Nanobody design against an ArnR1-like protein

The target is an ArnR1-like winged helix-turn-helix domain-containing protein from Chlamydiota: MSHKAHTADERFIICAYQALEALNDKEAPLNFYQVGEKAGITHKGVKAICKLLIQANFIKKISDEEIYLTQNGEQLALRLLDE

The starting nanobody, numbered sequentially along its chain, is: EVQLVESGGGLVQPGGSLTLSCAASGFTISGGMVAWYRQAPGKKRELVAGIFFARFLHYMDSVKGRFTISRDNAKNSVYLQMNSLRAEDTAVYYCATLAPKDDNGDEEDFEILWGQGTLVTVSS

Predicted structure:
Amino acid sequence: MSHKAHTADERFIICAYQALEALNDKEAPLNFYQVGEKAGITHKGVKAICKLLIQANFIKKISDEEIYLTQNGEQLALRLLDE
Amino acid sequence: EVQLVESGGGLVQPGGSLTLSCAASGFTISGGMVAWYRQAPGKKRELVAGIFFARFLHYMDSVKGRFTISRDNAKNSVYLQMNSLRAEDTAVYYCATLAPKDDNGDEEDFEILWGQGTLVTVSS
């Protein structure tokens, strides 16, 4: 019996990856507000998180509300899920 | 009450070393994103190094192998060890973190908190 608490940035990237799995399209655009909501993050907070993740190339901004997950972001999500 | 304070900047010759420190007060930085940015005169602020996802280290290409970011949770501090300094490393260096904000309910809120900056000058 164990579980790992994820930080907000970890939950965001995991939720983004899981959304792509549900769409069966790893290159699909994602609405980052909707990803944030699934990760339990306010719309204001998710904007702050995305700004940092974009700068570190874990996601790439497409529009005011859309991103896609980079190869770095996907690899990180897979590592976090492989716990 | 909540702040980040950078220190350790100064004048150094090319090839020299400096250690920058960033102390957090009014909150705990363990487990969060922490990063060093720099801004040279007339340039945009750029990410230099960061600790993401509590443990993932990221460096801009031009500083890889020369700079090392680290965190000391007991001192609530982040460090940037800068070695083999070059003239192009001259800039004001800032630390930044994703700081939690109070919220009503199950959702978490955050903002980016910046320090005041510390000047690093690399010159003969």

Every structure and every effect on binding described here is a computed prediction, not a measurement.

Q: Binder H58 rests against target A56, while binder E108 forms a salt bridge with target R11 and backbone hydrogen bonds with target G40 and T42. What do H58V and E108Y do?

A: The pair is computed to be unfavorable, so the starting design remains the incumbent. The variant cannot be placed reliably on the target. Losing the charge that pairs with target R11 is one plausible cause.

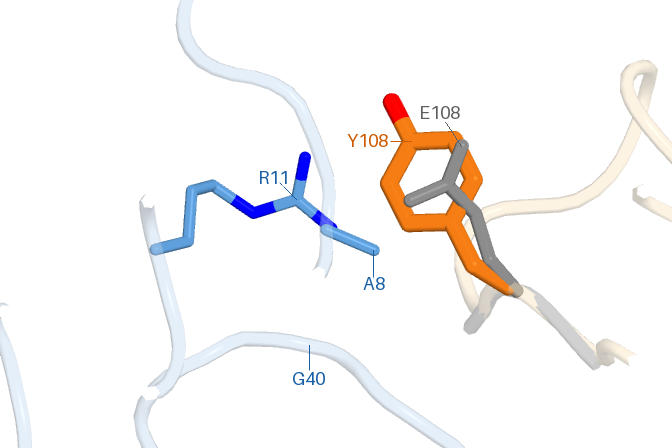
Binder swap E108Y, with the old side chain in gray, the new one in orange, and target A8, R11 and G40 in blue. Only one of the repeated predictions is pictured each time, with dashes for its possible hydrogen bonds; only those that persist from model to model count as bonds in the text.

Q: What about F53H with D109H? Binder F53 nestles among target D9, E10, I13, L53, F58 and L76, and binder D109 hydrogen-bonds to target T42 and the backbone of target G45.

A: This variant is expected to be a far weaker binder. Its position is uncertain, but histidine probably fills a largely greasy site less well than phenylalanine, and it lacks aspartate's charge.

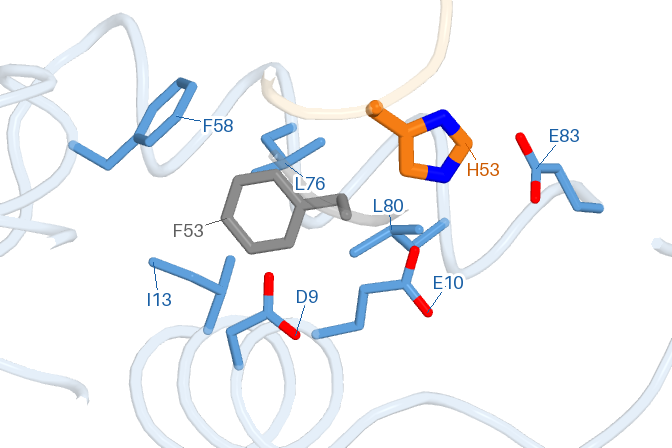
Binder swap F53H with target D9, E10, I13, F58 and L76.

Q: Binder F56 only grazes target F58 and R79, whereas binder D109 bonds to target T42 and G45. How do F56M and D109Y fare?

A: They underperform in silico, with no dependable arrangement to inspect. A bulky ring at binder 109 may disrupt the aspartate's hydrogen bonds, though the methionine could contribute.

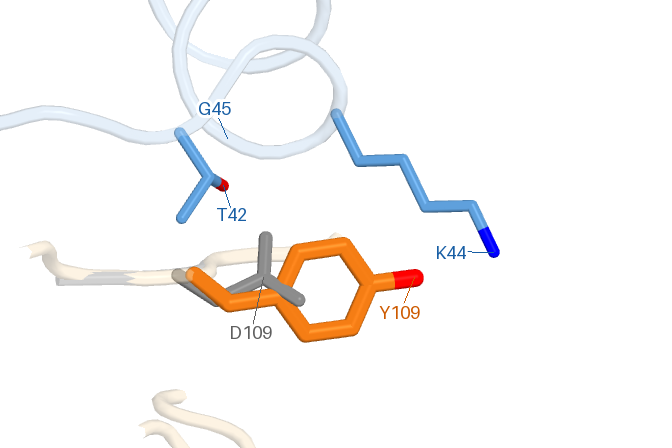
Binder swap D109Y with target T42, K44 and G45.

Q: This round combines H58F and E107R. Binder H58 touches target A56, and binder E107 lies along target G40, I41 and T42. What follows?

A: The combination is predicted to be advantageous and becomes the incumbent. Both positions keep their contacts, binder R107 adds a salt bridge to target E37, and binder F110 now reaches target I41. Removing a negative charge near target E37 may help, as may a more hydrophobic ring against target A56.

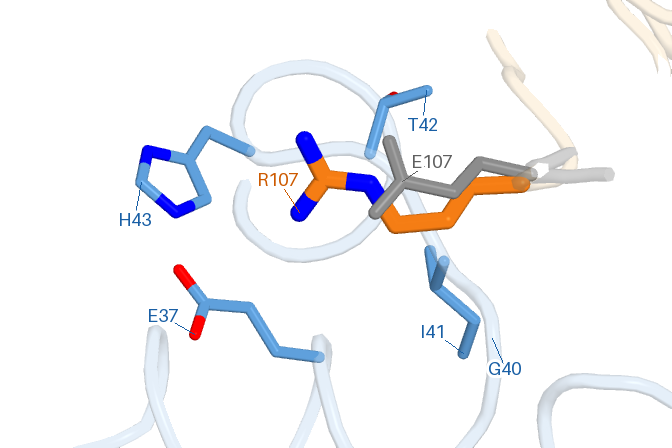
Binder swap E107R with target E37, G40, I41 and T42.

Q: Binder M33 contacts target D9, L52 and L53, and binder R107 pairs with target E37. What happens with M33E and R107W?

A: A weaker binder is expected. Binder W107 keeps its neighbors but has no salt bridge, while binder E33 leaves the leucines and sits beside the like charge of target D9. That repulsion may explain why binder F53 also loses its backbone hydrogen bond to target D9, and binder R55 its salt bridge to target E10.

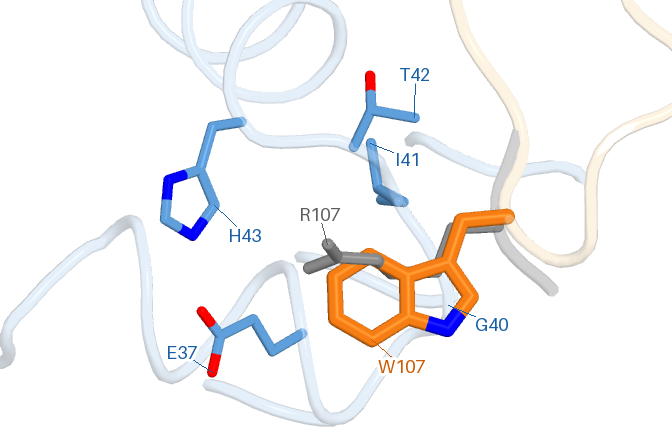
Binder swap R107W with target E37, G40, I41 and T42.

Q: What do F56H and I112V change? In the incumbent, binder F56 leans on target F58, and binder I112 meets target A48, K51 and L52.

A: Both are predicted to be tolerated, with no clear gain, so the incumbent stays. Binder H56 still touches target F58, binder V112 retains only target A48, and binder R55 loses its salt bridge. The lost contacts seem dispensable in this setting.

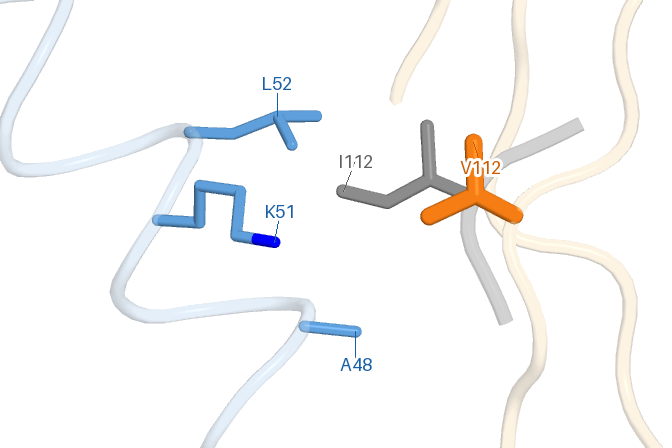
Binder swap I112V with target A48, K51 and L52.

Q: Binder F52 sits against target L52, A56 and F58, and binder A54 just brushes target E10. How does the design respond to F52W and A54V?

A: It underperforms the incumbent in silico. Binder W52 keeps the same partners and binder V54 finds no lasting one, but binder F53, between them, loses its hydrogen bond to target D9 and its contact with target I13. Larger neighbors may nudge it out of place.

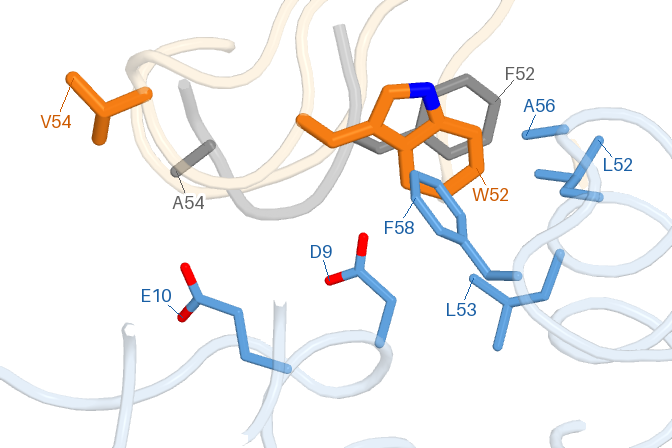
Binder swaps F52W and A54V with target E10, L52, A56 and F58.

Q: Binder F58 covers target A56, and binder R107 bridges to target E37. What comes of F58Y with R107K?

A: The pair is computed to be about neutral and is not kept. Binder Y58 still covers target A56, and binder K107 follows the target loop from G40 to T42 without reaching E37. That salt bridge therefore looks optional.

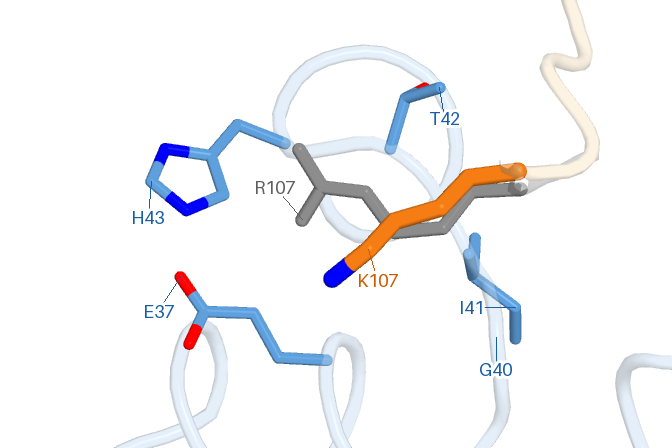
Binder swap R107K with target E37, G40, I41 and T42.

Q: What if R107N accompanies F110V? Binder R107 spans target E37 and the nearby loop, and binder F110 touches target A8, I41, G45 and I49.

A: Predicted binding is about unchanged, and the incumbent stands. Binder N107 holds the loop, and binder V110 keeps target G45 and I49. Binder L98 trades target A48 for D9, while binder F53 and R55 lose polar bonds. Apparently neither swapped position demands a large side chain.

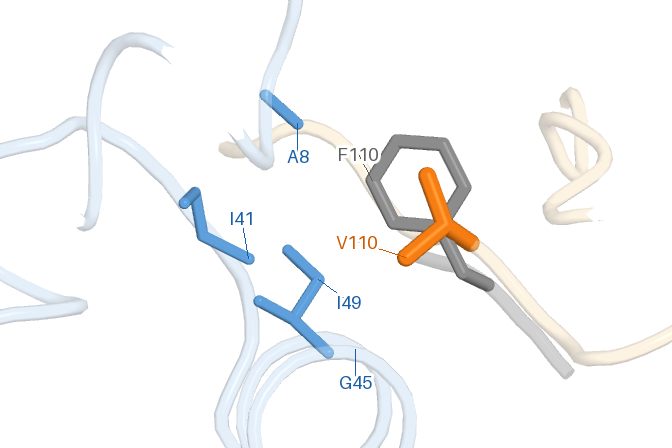
Binder swap F110V with target A8, I41, G45 and I49.

Q: Binder A99 makes no lasting contact with the target, while binder F110 lies against target A8, I41, G45 and I49. How do A99Y and F110V fare together?

A: They outperform the incumbent in silico and are carried forward. Binder Y99 has no steady partner either, and binder V110 keeps target G45 and I49. Binder L98 gains target D9, while binder M33 and F52 shed some contacts. The contacts do not explain the gain; the tyrosine might help shape the binder's own CDR3 loop.

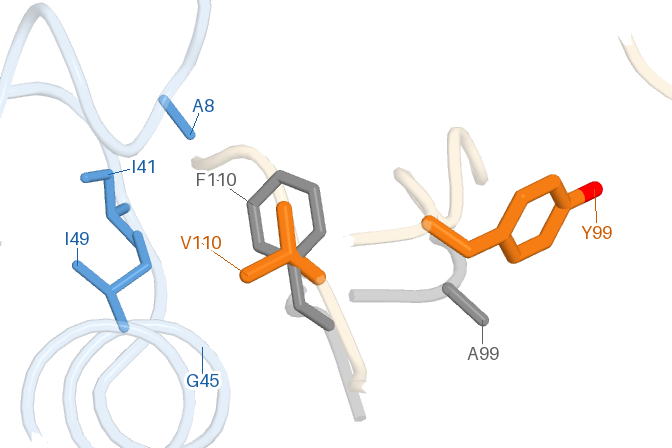
Binder swaps F110V and A99Y with target A8, I41, G45 and I49.

Q: Binder M33 now touches only target L52, and binder E108 still holds target R11, G40 and T42. What is the effect of M33T and E108D?

A: The result is expected to be a stronger binder and takes over as the incumbent. Binder T33 hydrogen-bonds to target D9, and binder D108 preserves the salt bridge and backbone bonds. Binder F52 gains target L52 and L53, and binder L98 gains target A48. A small hydroxyl side chain plausibly suits target D9, and either shorter residue may let the surfaces settle together.

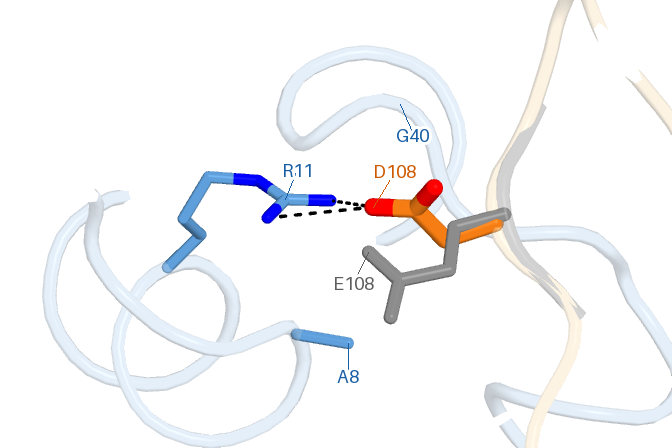
Binder swap E108D with target A8, R11 and G40.

Q: What about F56I and D108N? Binder F56 now rests on target L76 and R79, and binder D108 pairs with target R11.

A: This round is predicted to be severely damaging. Binder I56 shifts to target F58. Binder N108 makes a hydrogen bond to target R11 in place of the salt bridge and loses the backbone bond to target G40. Since asparagine is nearly aspartate's shape, the missing charge is a likely cause, although the lost ring may matter too.

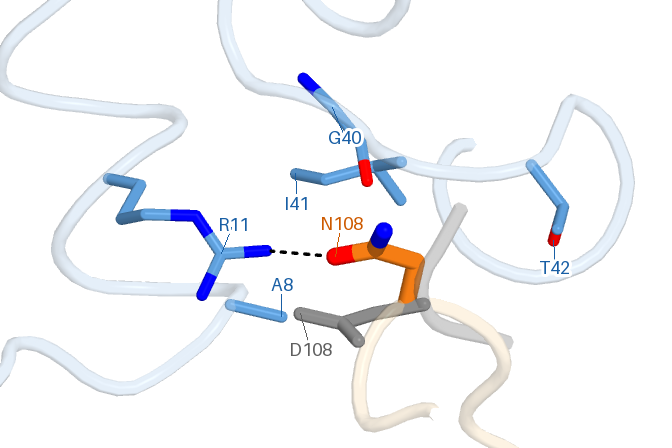
Binder swap D108N with target R11, G40, I41 and T42.

Q: Binder D109 hydrogen-bonds to target T42 and G45, and binder I112 fits against target A48, K51 and L52. Where do D109N and I112W lead?

A: They are computed to be strongly unfavorable. Binder N109 keeps the hydrogen bonds, but binder W112 touches only target L52. Tryptophan may be too large to lie along this helix, and a neutral amide may make weaker bonds than the acid it replaces.

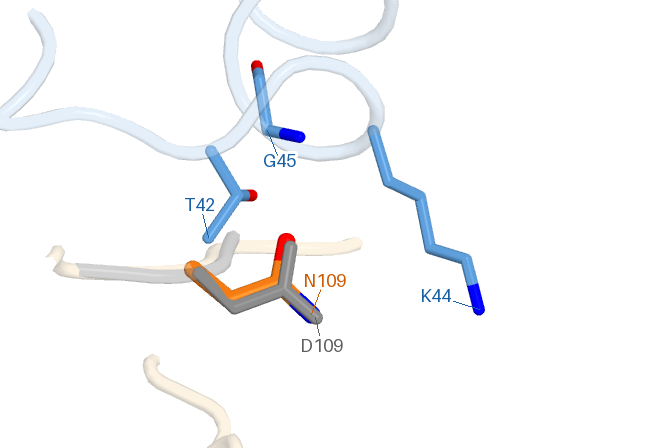
Binder swap D109N with target T42, K44 and G45.

Q: Binder V110 now only skims target A8, K44, G45, A48 and I49, next to binder D109 and its bonds to target T42 and G45. What do D109Q and V110N bring?

A: The variant underperforms by a wide margin in silico. Binder Q109 gives up those hydrogen bonds and merely touches target K44, while binder N110 puts a polar amide against hydrophobic target I49. Either change could be costly.

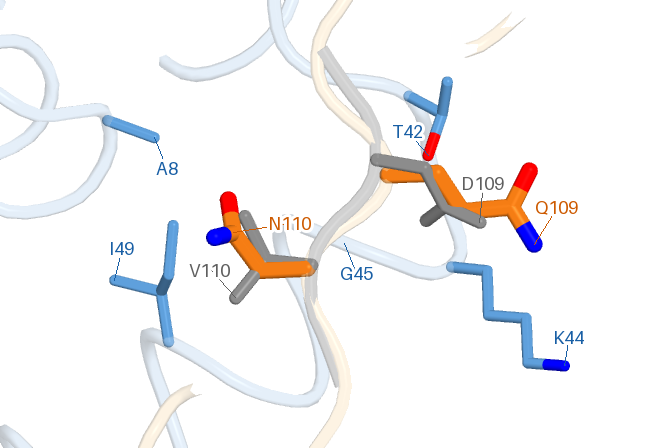
Binder swaps V110N and D109Q with target T42, K44, G45 and I49.

Q: How do G31D and I112R play out? Binder G31 hardly reaches target T7, and binder I112 contacts target A48, K51 and L52.

A: Much weaker binding is expected. Binder D31 remains at the fringe. Binder R112 hydrogen-bonds to target Q55, but leaves target A48 and L52 and brings its positive charge close to target K51. Repulsion and lost hydrophobic contact probably outweigh the new bond.

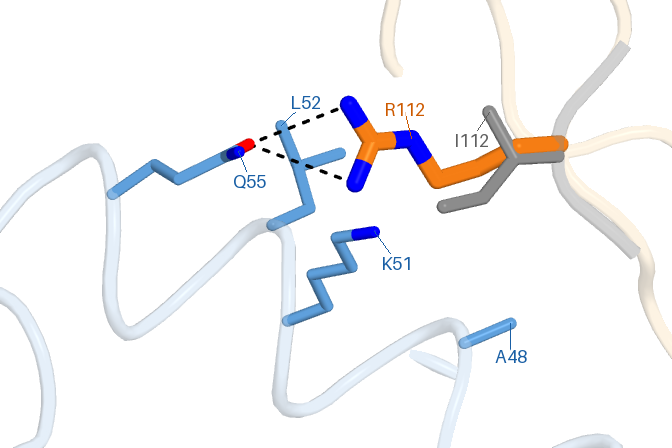
Binder swap I112R with target A48, K51, L52 and Q55.

Q: Binder F58 lies over target A56, and binder D109 engages target T42 and G45. What results from F58Y and D109E?

A: The swaps are predicted to be tolerated, roughly matching the incumbent without replacing it. Binder Y58 keeps target A56. Binder E109 loses the bond to target G45, but retains the one to target T42 and touches target K44. Set beside the other swaps at 109, this suggests that negative charge matters more there than exact length.

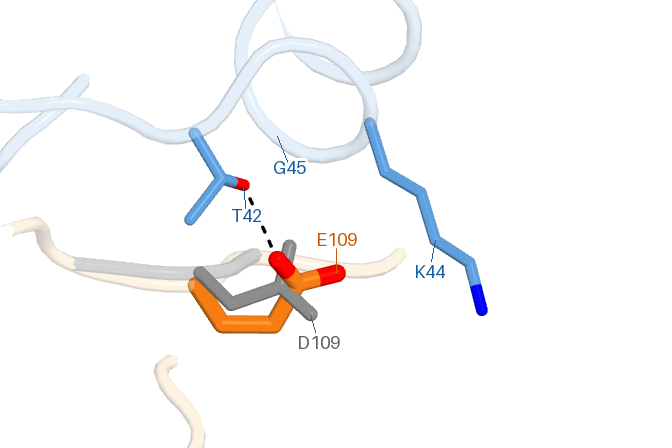
Binder swap D109E with target T42, K44 and G45.

Q: Binder F52 is surrounded by target L52, L53, A56 and F58, and binder R55 forms salt bridges with target E10 and E83. What happens with F52I and R55N?

A: The change is computed to be unfavorable. Binder I52 reaches only target F58 and L76, binder N55 has no stable partner, and binder L98 and I112 lose some hold on the target helix. The missing ring and the missing salt bridges are both plausible causes.

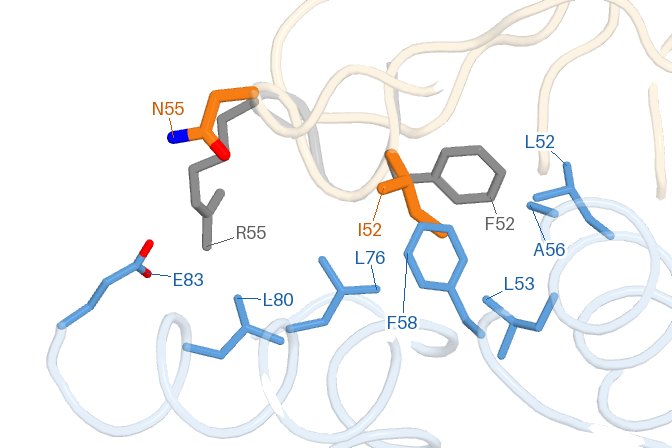
Binder swaps F52I and R55N with target L52, L53, A56, F58, L76 and E83.

Q: Binder D108 holds target R11, G40 and T42, and binder D109 bonds to target T42 and G45. What do D108G and D109P do?

A: They are predicted to be highly damaging, and the variant has no reliable placement. Both acids are gone, and flexible glycine beside rigid proline probably distorts the backbone that pairs with the target loop.

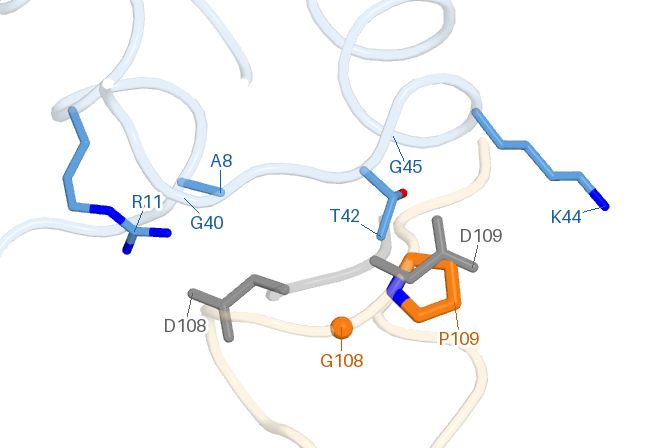
Binder swaps D108G and D109P with target R11, G40, T42, K44 and G45.

The best design carries M33T, H58F, A99Y, E107R, E108D and F110V. Its interface is modelled with confidence, and it is expected to be a far stronger binder than the starting nanobody.

Its sequence is: EVQLVESGGGLVQPGGSLTLSCAASGFTISGGTVAWYRQAPGKKRELVAGIFFARFLFYMDSVKGRFTISRDNAKNSVYLQMNSLRAEDTAVYYCATLYPKDDNGDRDDVEILWGQGTLVTVSS

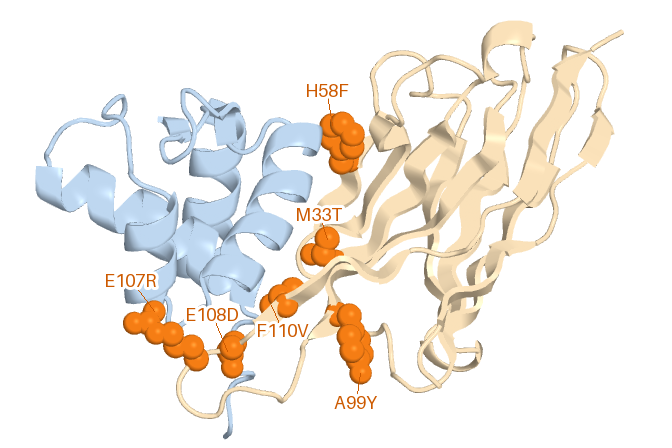
The whole final complex, with the target in pale blue, the binder in pale orange, and side chains that differ from the start as orange spheres.

What does this target want from a binder? Because the swaps come in pairs, preferences at single positions are inferences. The predictions most consistently favor acids at binder 108 and 109. The first pairs with target R11 while its backbone bonds to target G40 and T42, and the second hydrogen-bonds to target T42.

They also favor hydrophobic cover for the target helix from A48 to A56 and the adjoining patch: phenylalanine at binder 52 and 53, an aromatic ring at 58, and isoleucine or valine at 112. Binder Y37, L47 and L98 also line this helix but are never varied. Near target D9, E10 and E83, the favored design offers a small hydrogen-bonding threonine at binder 33 and a positive arginine at 55. There is more freedom at binder 107, which accepts arginine, lysine or asparagine, and at 110, where valine suffices.

The predictions argue against removing the charge at binder 108 or 109, placing like charges beside target D9 or K51, putting tryptophan at binder 52 or 112, and making binder 53 or 110 polar.